Side-chain recognition at an antibody interface with arsenate reductase

The target is arsenate reductase: MIKMYGIKNCDTIKKAQKFLINHQVDFEFIDFRDNPIDKTKLQTFVDKLTWEKLINKRSITYRNLNDEEKDNITLELVLKNPTLIKRPVLVTNNDIMVGFSEKSYLELC

The starting binder is an antibody Fv: VH: QVQLQESGPGLVKPSETLSLTCTVSGFSVSSYFWHWVRQAPGKGLEWLGVISRNGITEYNTPFTSRLTISVDTSKNQFSLKLSSVTAADTAVYYCARSDKSPLDHWGQGTLVTVSS VL: EIVLTQSPDFQSVTPKEKVTITCRASQSVYYFLHWYQQKPDQSPKLLIKHISTLASGIPSRFSGSGSGTDFTLTINSLEAEDAATYYCQQNYHLPRTFGQGTKLEIK

Computed backbone of the complex, before any changes:
């Protein structure tokens, strides 16, 4: 079962969900606010993607980090500030993807 | 026999709710994606909405406030409710199935007339 | 919403002739373009899926081609039973949309 992580009121999440439904790709949605990400799950994301791909450097949360925090992103920092994570995070059997792009999601079709 | 069959009242009064049921035989309603499509007399086809096998719905924009699509797994049926109808909702209504592709199975269609 | 524009709206054709119907999308629909046939007083029937793949049971005289925004349905040797209205349909984006239809009649 494909799992989509994010925040349900986000426009990008809505677009991704619409795309998957239209193309008949089944998924489960997991809202970070209802199901806070745990250390093990976050470590899995980081191991596959790296912090460079996973962190939304355009977020207000990131911009408010001090220089030391920006230079040394840690699991603890991100667990306390889940809005640092790009969304959606899409977990398939073979891959973990961040953000929504129609081109990348077409591969699931 | 594998088929989709629409049923419901053929005449609905303005401002009331149009209610149709699609009975599915030969497939499980839980295994596919289910659509409603309509065709006004002498006009083309208009997609109304879909319900996924997980119960998630998406509706065509003009219908988002009036349309409800639902599934009854115990009866192997899915249904349409369209509220606040007018003469513009007079059409043949089709139920249809999709699986990884376009609409590959269609019901026979049922004419619904909205008139006083 | 993606608009599909078919051409022609109507065509009167002689049996055994080649018939070509076009469908133009307002934006790319990639390979998510399909064709349906609707005979008088019948429900639509899937004819071609994903541009060029014939649906099960469809005669080989039907073919589809095209890419991106421009698509063609071809009937190589028209039979009398092919008198129908033909619709293209896209499912790249919701809402799923149909072309306005092309009605073929036999002379």
């Amino acid at each position: 079962m494909i799992k989509m992580y994010g925040i349900k009121n986000c426009d990008t999440i809505k677009k991704a969900q619409k795309f998957l439904i239209n193309h008949q790709v089944d998924f489960e949605f997991i809202d970070f606010r209802d199901n806070p990400i745990d250390k093990t799950k976050l470590q899995t994301f980081v191991d596959k993607l790296t912090w460079e791909k996973l962190i939304n450097k355009r977020s207000i949360t990131y911009r408010n980090l001090n220089d030391e925090e920006k230079d040394n992103i840690t699991l603890e920092l991100v667990l306390k500030n889940p809005t640092l994570i790009k969304r959606p995070v899409l977990v398939t059997n073979n891959d973990i993807m961040v953000g929504f792009s129609e081109k990348s999601y077409l591969e699931l079709c | 026999q594998v088929q989709l069959q629409e049923s419901g009242p053929g005449l609905v009064k303005p401002s009331e709710t149009l209610s149709l049921t699609c009975t599915v035989s030969g497939f499980s309603v839980s295994s596919y994606f289910w659509h409603w499509v309509r065709q006004a007399p002498g006009k083309g086809l208009e997609w109304l909405g879909v319900i996924s096998r997980n119960g998630i719905t998406e509706y065509n924009t003009p219908f988002t406030s009036r349309l409800t699509i639902s599934v009854d797994t115990s009866k192997n049926q899915f249904s349409l409710k369209l509220s606040s109808v007018t003469a513009a909702d007079t059409a043949v209504y089709y139920c249809a199935r999709s699986d990884k592709s376009p609409l590959d199975h269609w019901g026979q269609g049922t004419l619904v007339t909205v008139s006083s | 919403e993606i608009v599909l524009t078919q051409s022609p709206d109507f065509q009167s054709v002689t049996p055994k002739e080649k018939v070509t119907i076009t469908c133009r999308a307002s934006q790319s629909v990639y390979y998510f373009l399909h064709w349906y046939q609707q005979k008088p007083d019948q429900s639509p029937k899937l004819l071609i899926k994903h541009i060029s793949t014939l649906a099960s049971g469809i005669p080989s005289r039907f073919s589809g081609s095209g890419s991106g925004t421009d698509f063609t349905l071809t009937i190589n040797s028209l039979e009398a039973e092919d008198a129908a209205t033909y619709y293209c349909q896209q499912n790249y984006h919701l809402p799923r949309t149909f072309g306005q239809g092309t009605k073929l009649e036999i002379k």

Nothing here is measured in a laboratory: structures and outcomes alike are computed predictions. Binder residues carry the prefix H: (heavy chain) or L: (light chain) and are numbered sequentially along each chain, not by an antibody scheme. Unprefixed residues, such as H23 and L106, belong to the target.

The site comprises a helix bearing K18, F19, I21, N22 and H23, the following loop from Q24 to F27, and a second helical stretch bearing E102 and L106, with C109 just beyond. The heavy chain mainly covers I21 and the loop, while the light chain spans N22, H23 and the second helix.

The first variant carries L:Y31→W, at a CDR-L1 tyrosine that grazes C109. With this substitution, the binder is predicted to hold the target more tightly than the starting design does. The tryptophan only brushes L106, but neighbouring L:F32 now rests against C109, while L:R96 loses its hydrogen bond to the N22 backbone. The larger ring may help indirectly, by seating its neighbour. The substitution is carried forward.

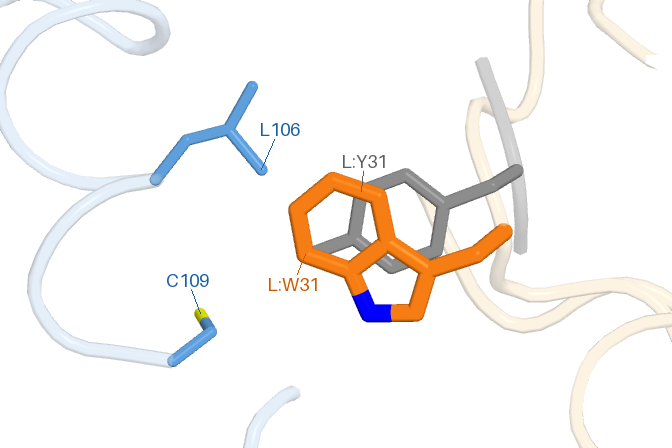
L:Y31→W beside L106 and C109, with the old side chain gray, the new one orange and target residues blue. In every panel, a dashed line is a polar contact in that particular model; only those that persist from model to model count as bonds in the text.

L:Y30→R and L:F32→P together replace a tyrosine lying against L106 and a phenylalanine touching H23, L106 and C109. In this variant, the modelled bond with the target is far weaker than in the best design so far. No reliable pose emerges. Removing both rings probably uncovers a largely nonpolar patch, and proline may distort the loop, but the effects cannot be separated. Neither is kept.

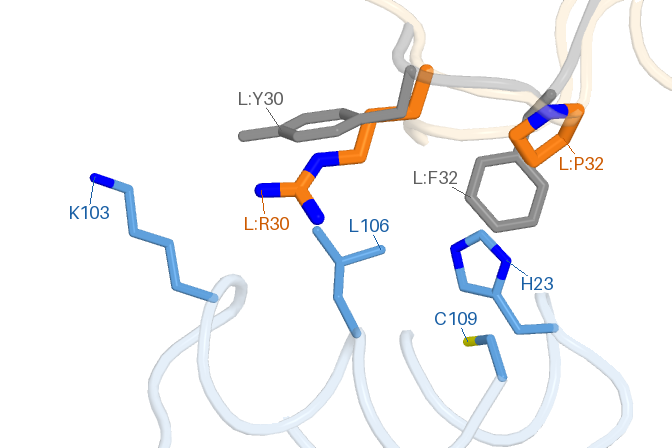
L:Y30→R and L:F32→P laid onto the earlier design's pose, with H23, K103, L106 and C109.

L:F32→Y alone adds a hydroxyl to the ring that meets H23, L106 and C109. The prediction is that it reduces binding. The binder cannot be placed with confidence, so the cause is uncertain, but the patch may offer neither room nor a partner for the hydroxyl. Phenylalanine stays.

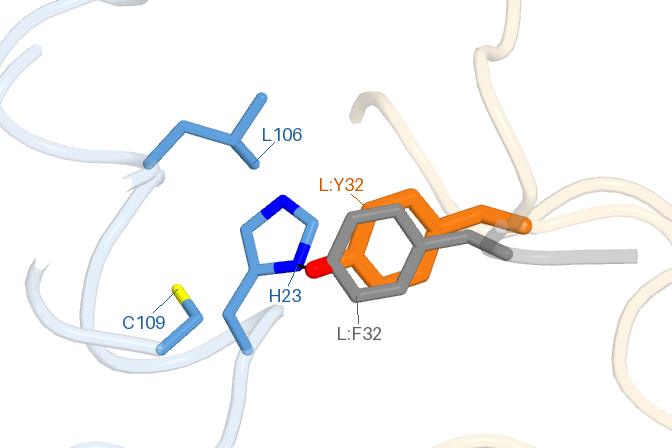
L:F32→Y with H23, L106 and C109.

H:F33→S and L:L94→S shorten a CDR-H1 side chain touching I21 and Q24 and a CDR-L3 side chain touching K18 and N22. Predicted binding after these substitutions is reduced. The geometry is too uncertain to read. Small, polar serines plausibly leave surface uncovered, though either could be responsible, and both are dropped.

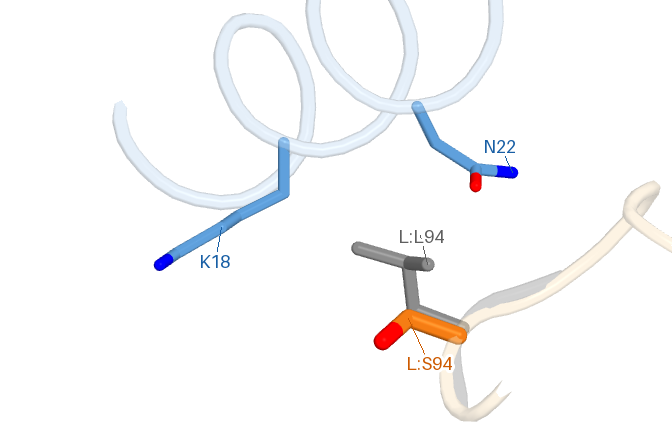
L:L94→S with K18 and N22.

H:E58→N is paired with L:Y92→F. The CDR-H2 glutamate lies against K18 and I21. The CDR-L3 tyrosine touches L106, hydrogen-bonds to E102 and makes backbone hydrogen bonds with N22 and H23. With both substitutions, the binder is expected to bind about as tightly as the best design so far. H:N58 only skims K18, while L:F92 keeps the backbone bonds and contacts F19, E102 and L106. The hydroxyl's bond to E102 therefore seems dispensable. The pair is not adopted.

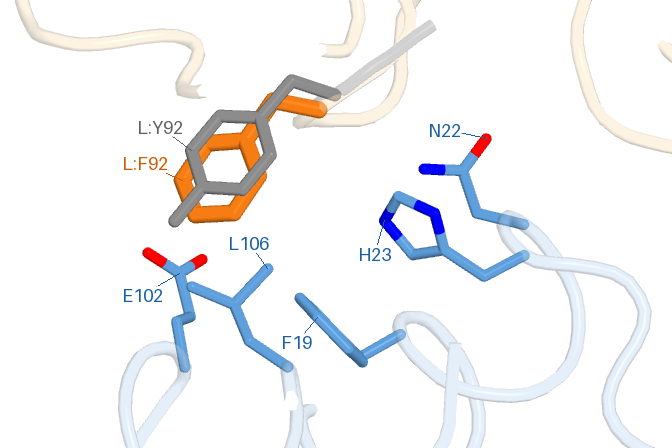
L:Y92→F with F19, N22, H23, E102 and L106.

L:Y92→E puts an acid in place of the same ring, next to E102 and L106. In this variant, the computed association is about as strong as in the best design so far. The backbone bonds to N22 and H23 persist, although the position's other contacts vanish and L:H93 leaves E102. Meanwhile H:F33 reaches V25 and D26, and H:S52 meets I21. The backbone may matter more than the ring, or the heavy-chain gains may compensate. Tyrosine is retained.

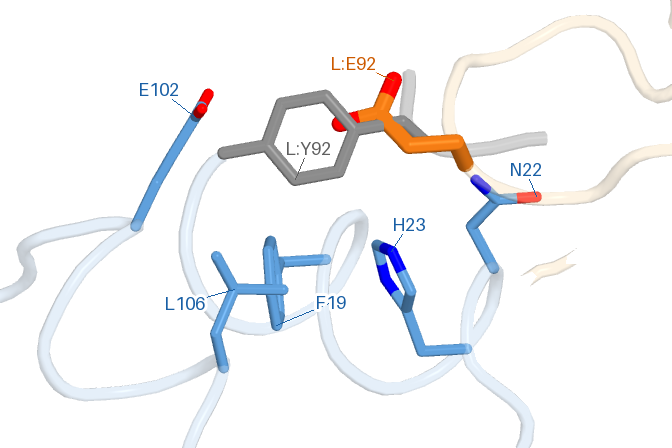
L:Y92→E with F19, N22, H23, E102 and L106.

L:H93→N replaces a histidine that leans on E102 and hydrogen-bonds to it. The prediction is that this weakens binding. Asparagine loses E102 and only grazes N22, while L:R96 regains its bond to the N22 backbone. Losing E102 is at most a partial explanation, since the previous variant gives up that contact without net cost. Histidine stays.

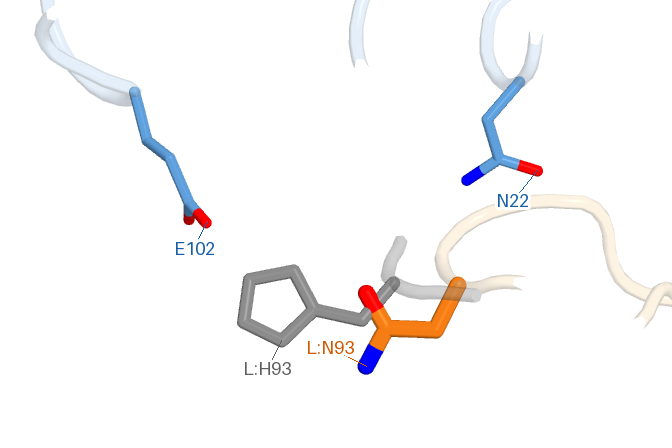
L:H93→N with N22 and E102.

H:F33→L exchanges the ring against I21 and Q24 for a branched aliphatic group. Modelled binding after the substitution is essentially unchanged. Leucine touches N22 and Q24, L:Y92 settles against E102, and H:S98 loses its hydrogen bond to Q24. A smaller hydrophobe can apparently stand in for phenylalanine here, but it is not carried forward.

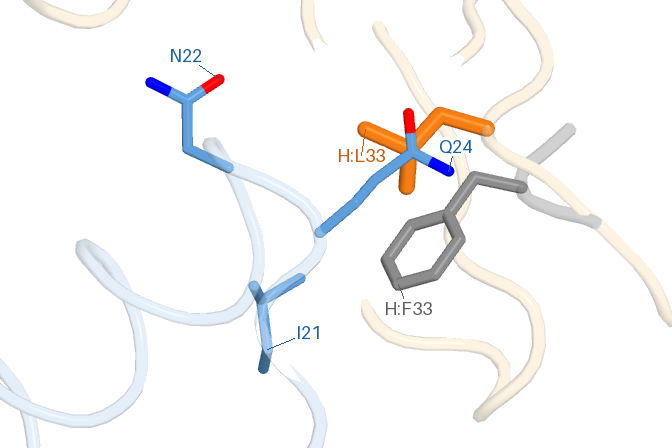
H:F33→L with I21, N22 and Q24.

L:F32→T puts a short, branched alcohol where the ring spans H23, L106 and C109. With threonine, the binder is predicted to bind less tightly. There is no dependable pose, but threonine is probably too small and polar to cover this patch. It is set aside.

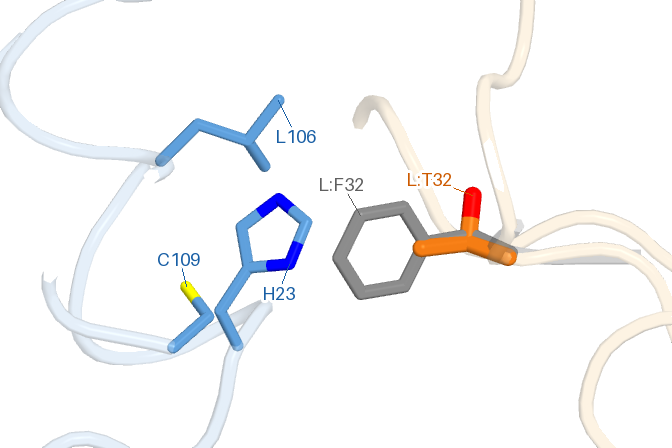
L:F32→T with H23, L106 and C109.

H:S52→T alters a CDR-H2 residue with no steady target contact, and L:Y92→L removes the ring beside E102 and L106. In this variant, the predicted bond with the target roughly matches that of the best design so far. Threonine brushes I21, and leucine touches E102 while preserving the backbone bonds to N22 and H23. This again suggests some side-chain freedom at L:92 while those bonds survive. Neither is adopted.

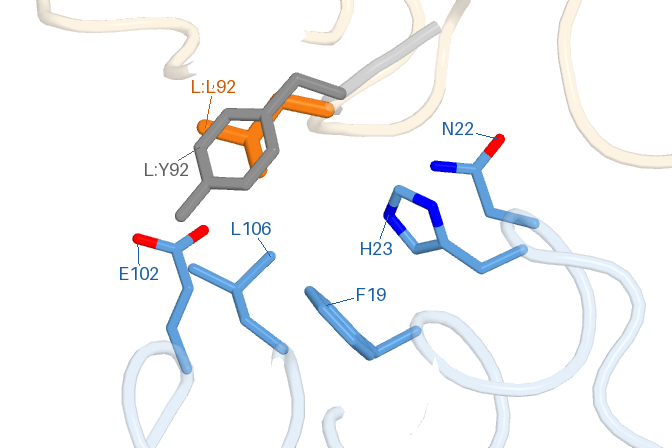
L:Y92→L with F19, N22, H23, E102 and L106.

H:R53→A and H:N54→D change adjacent CDR-H2 residues. The arginine lies along D26 in a salt bridge, and the asparagine lightly touches F27. The computed effect is reduced binding, with no trustworthy pose. Removing a positive charge and adding a negative one near D26 is plausibly unfavorable, although neither change is tested alone. Both are dropped.

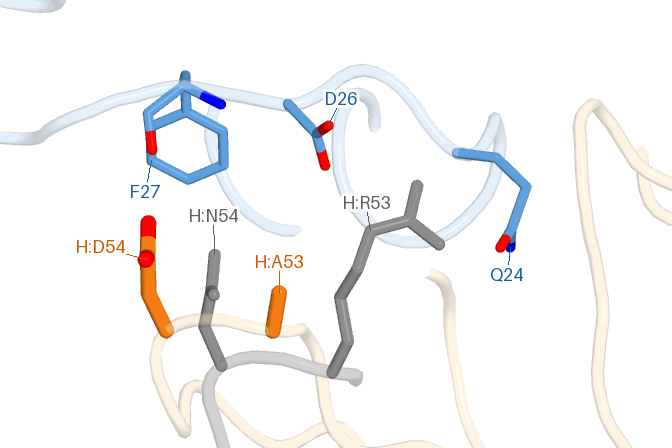
H:R53→A and H:N54→D with Q24, D26 and F27.

H:F33→Y adds a hydroxyl to the ring resting on I21 and Q24. Predicted binding after this substitution is improved. Tyrosine keeps both contacts and hydrogen-bonds to D26. In addition, H:K100 gains a bond to the Q24 backbone, and L:R96 gains bonds to N22 and its backbone. The hydroxyl likely helps because a carboxylate lies within reach, whereas the same addition at L:32 may find no partner. The substitution is carried forward.

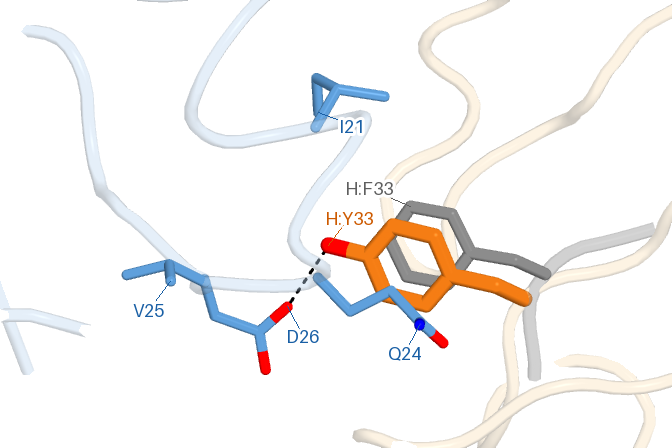
H:F33→Y with I21, Q24, V25 and D26.

H:V50→I enlarges a CDR-H2 residue at the edge of I21, and L:N91→T changes a CDR-L3 residue with a backbone hydrogen bond to N22. With the pair, the binder is expected to bind more tightly than the best design so far. Both positions keep their contacts, while H:K100 and H:S101 lose hydrogen bonds to Q24. The contacts do not explain the gain or show which substitution supplies it. Both are carried forward.

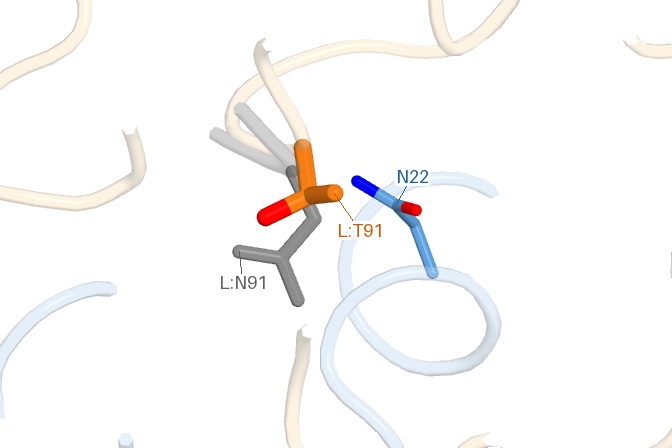
L:N91→T with N22.

L:T91→N restores the earlier residue at a position bonded to N22, while L:Y92→N replaces the tyrosine, which now touches F19, E102 and L106 and has backbone bonds with N22 and H23. In this variant, the modelled association is far weaker than in the best design so far. L:N91 keeps its bond. L:N92 hydrogen-bonds to H23 and E102 but loses the backbone bonds, and L:H93 no longer rests against E102. CDR-H3 gains bonds to Q24, apparently to little avail. Disturbed backbone pairing is a likely cause, though the reversion may contribute. Neither is kept.

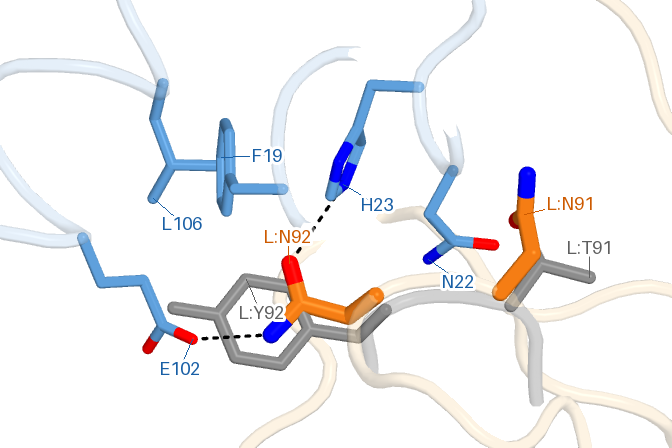
L:T91→N and L:Y92→N with F19, N22, H23, E102 and L106.

H:I56→L reshapes a CDR-H2 side chain lying on I21, and L:R96→N shortens a CDR-L3 residue hydrogen-bonded to N22 and its backbone. The prediction is that the pair enhances binding. Leucine reaches F27 as well as I21, and asparagine still bonds to N22. H:D99 and H:S101 recover backbone bonds with Q24, while L:Y92 loses packing against F19 and E102. Better nonpolar coverage or a more compact partner for N22 could each account for the gain. Both are carried forward.

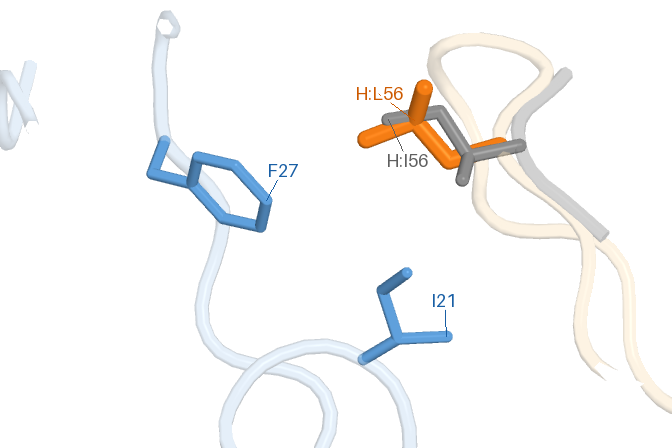
H:I56→L with I21 and F27.

H:Y33→M removes the ring that touches Q24 and bonds to D26, and L:Y92→R replaces the tyrosine engaging N22, H23, E102 and L106. Computed binding after these substitutions is greatly reduced. Methionine contacts I21, Q24 and F27 but not D26. Arginine forms a salt bridge with E102 but loses the backbone bonds. The heavy chain's contacts also shift, with gains at H:Y32, H:H35 and H:I50 and losses at H:R53, H:L56 and H:E58. The new charge pair seemingly cannot repay the lost hydrogen bonds, and both substitutions are discarded.

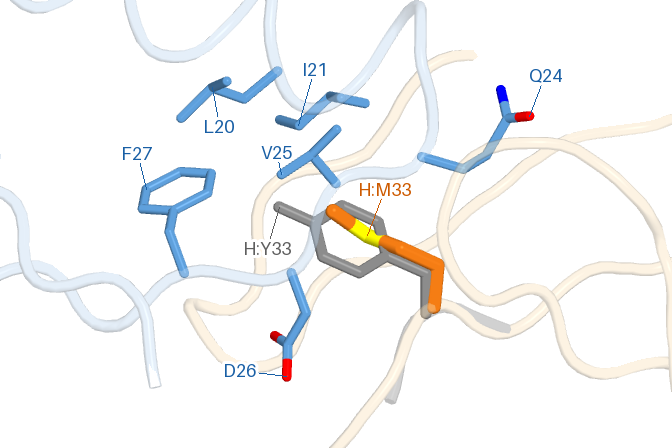
H:Y33→M, with the old binder laid onto the new pose, beside L20, I21, Q24, V25, D26 and F27.

H:E58→L removes the charge from a side chain lying against K18 and I21. With leucine, the binder is predicted to bind about as tightly as before. It keeps both contacts and adds N22. L:W31 and L:Y92 gain packing, whereas L:H93 leaves E102 and L:L94 leaves K18. Gains and losses may cancel, and, as with asparagine here, the charge seems unnecessary. Glutamate stays.

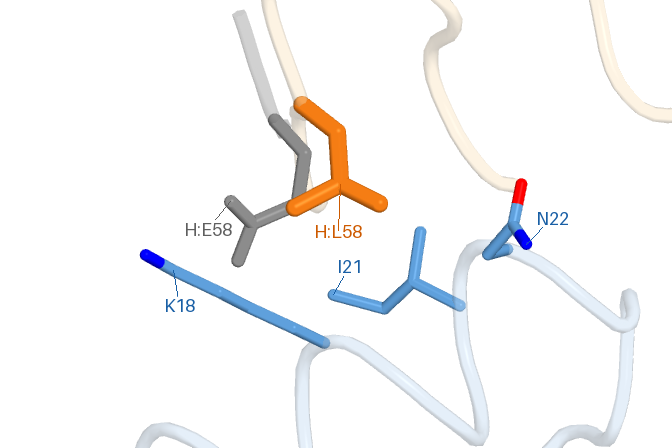
H:E58→L with K18, I21 and N22.

H:Y33→D and L:F32→L replace the tyrosine at Q24 and D26 and the phenylalanine over H23, L106 and C109. In this variant, the predicted bond with the target is far weaker than in the best design so far. Aspartate touches Q24 but loses D26, which it may repel. Leucine only skims H23 and L106 and misses C109, although L:W31 closes on L106. Both changes plausibly contribute, and neither is kept.

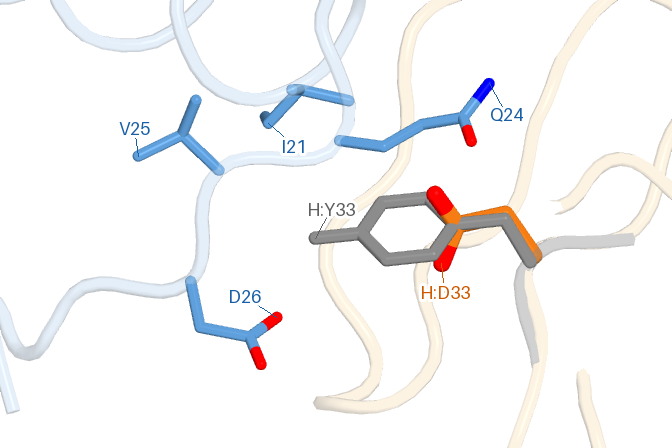
H:Y33→D with I21, Q24, V25 and D26.

The best design overall combines H:F33→Y, H:V50→I, H:I56→L, L:Y31→W, L:N91→T and L:R96→N. Its interface is modelled with confidence, and it is predicted to bind far better than the starting design.

Its sequence is: VH: QVQLQESGPGLVKPSETLSLTCTVSGFSVSSYYWHWVRQAPGKGLEWLGIISRNGLTEYNTPFTSRLTISVDTSKNQFSLKLSSVTAADTAVYYCARSDKSPLDHWGQGTLVTVSS VL: EIVLTQSPDFQSVTPKEKVTITCRASQSVYWFLHWYQQKPDQSPKLLIKHISTLASGIPSRFSGSGSGTDFTLTINSLEAEDAATYYCQQTYHLPNTFGQGTKLEIK

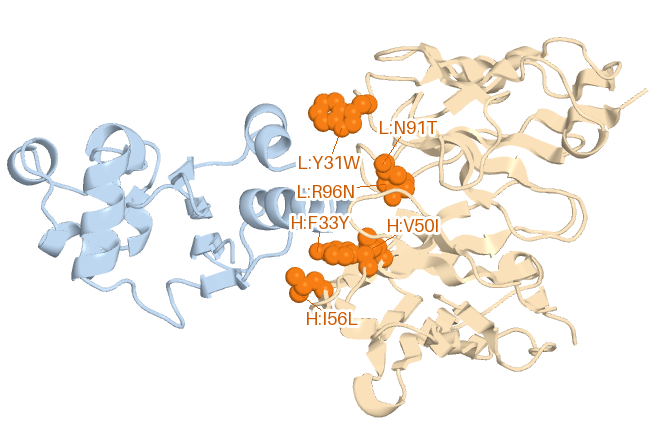
The whole final complex, with the target pale blue, the binder pale orange and side chains that differ from the start as orange spheres.

At the target's loop, the predictions favor tyrosine at H:33, covering Q24 and hydrogen-bonding to D26, with H:R53 supplying a salt bridge. Leucine at H:56 covers I21 and F27, though its benefit is seen only together with L:N96, just as that of H:I50 is seen only with L:T91. CDR-H3 hydrogen-bonds to Q24, but gains and losses there do not track the outcomes.

At the helices, they favor phenylalanine at L:32 over H23, L106 and C109, tryptophan beside it at L:31, histidine at L:93, and a CDR-L3 that keeps its backbone bonds with N22 and H23. H:58 appears tolerant, as does L:92 provided those bonds remain. The predictions argue against adding a hydroxyl to L:F32 or shrinking it. On the less direct evidence of paired substitutions, they also disfavor serine, aspartate or methionine at H:33, asparagine or arginine at L:92, and a shift toward negative charge near D26.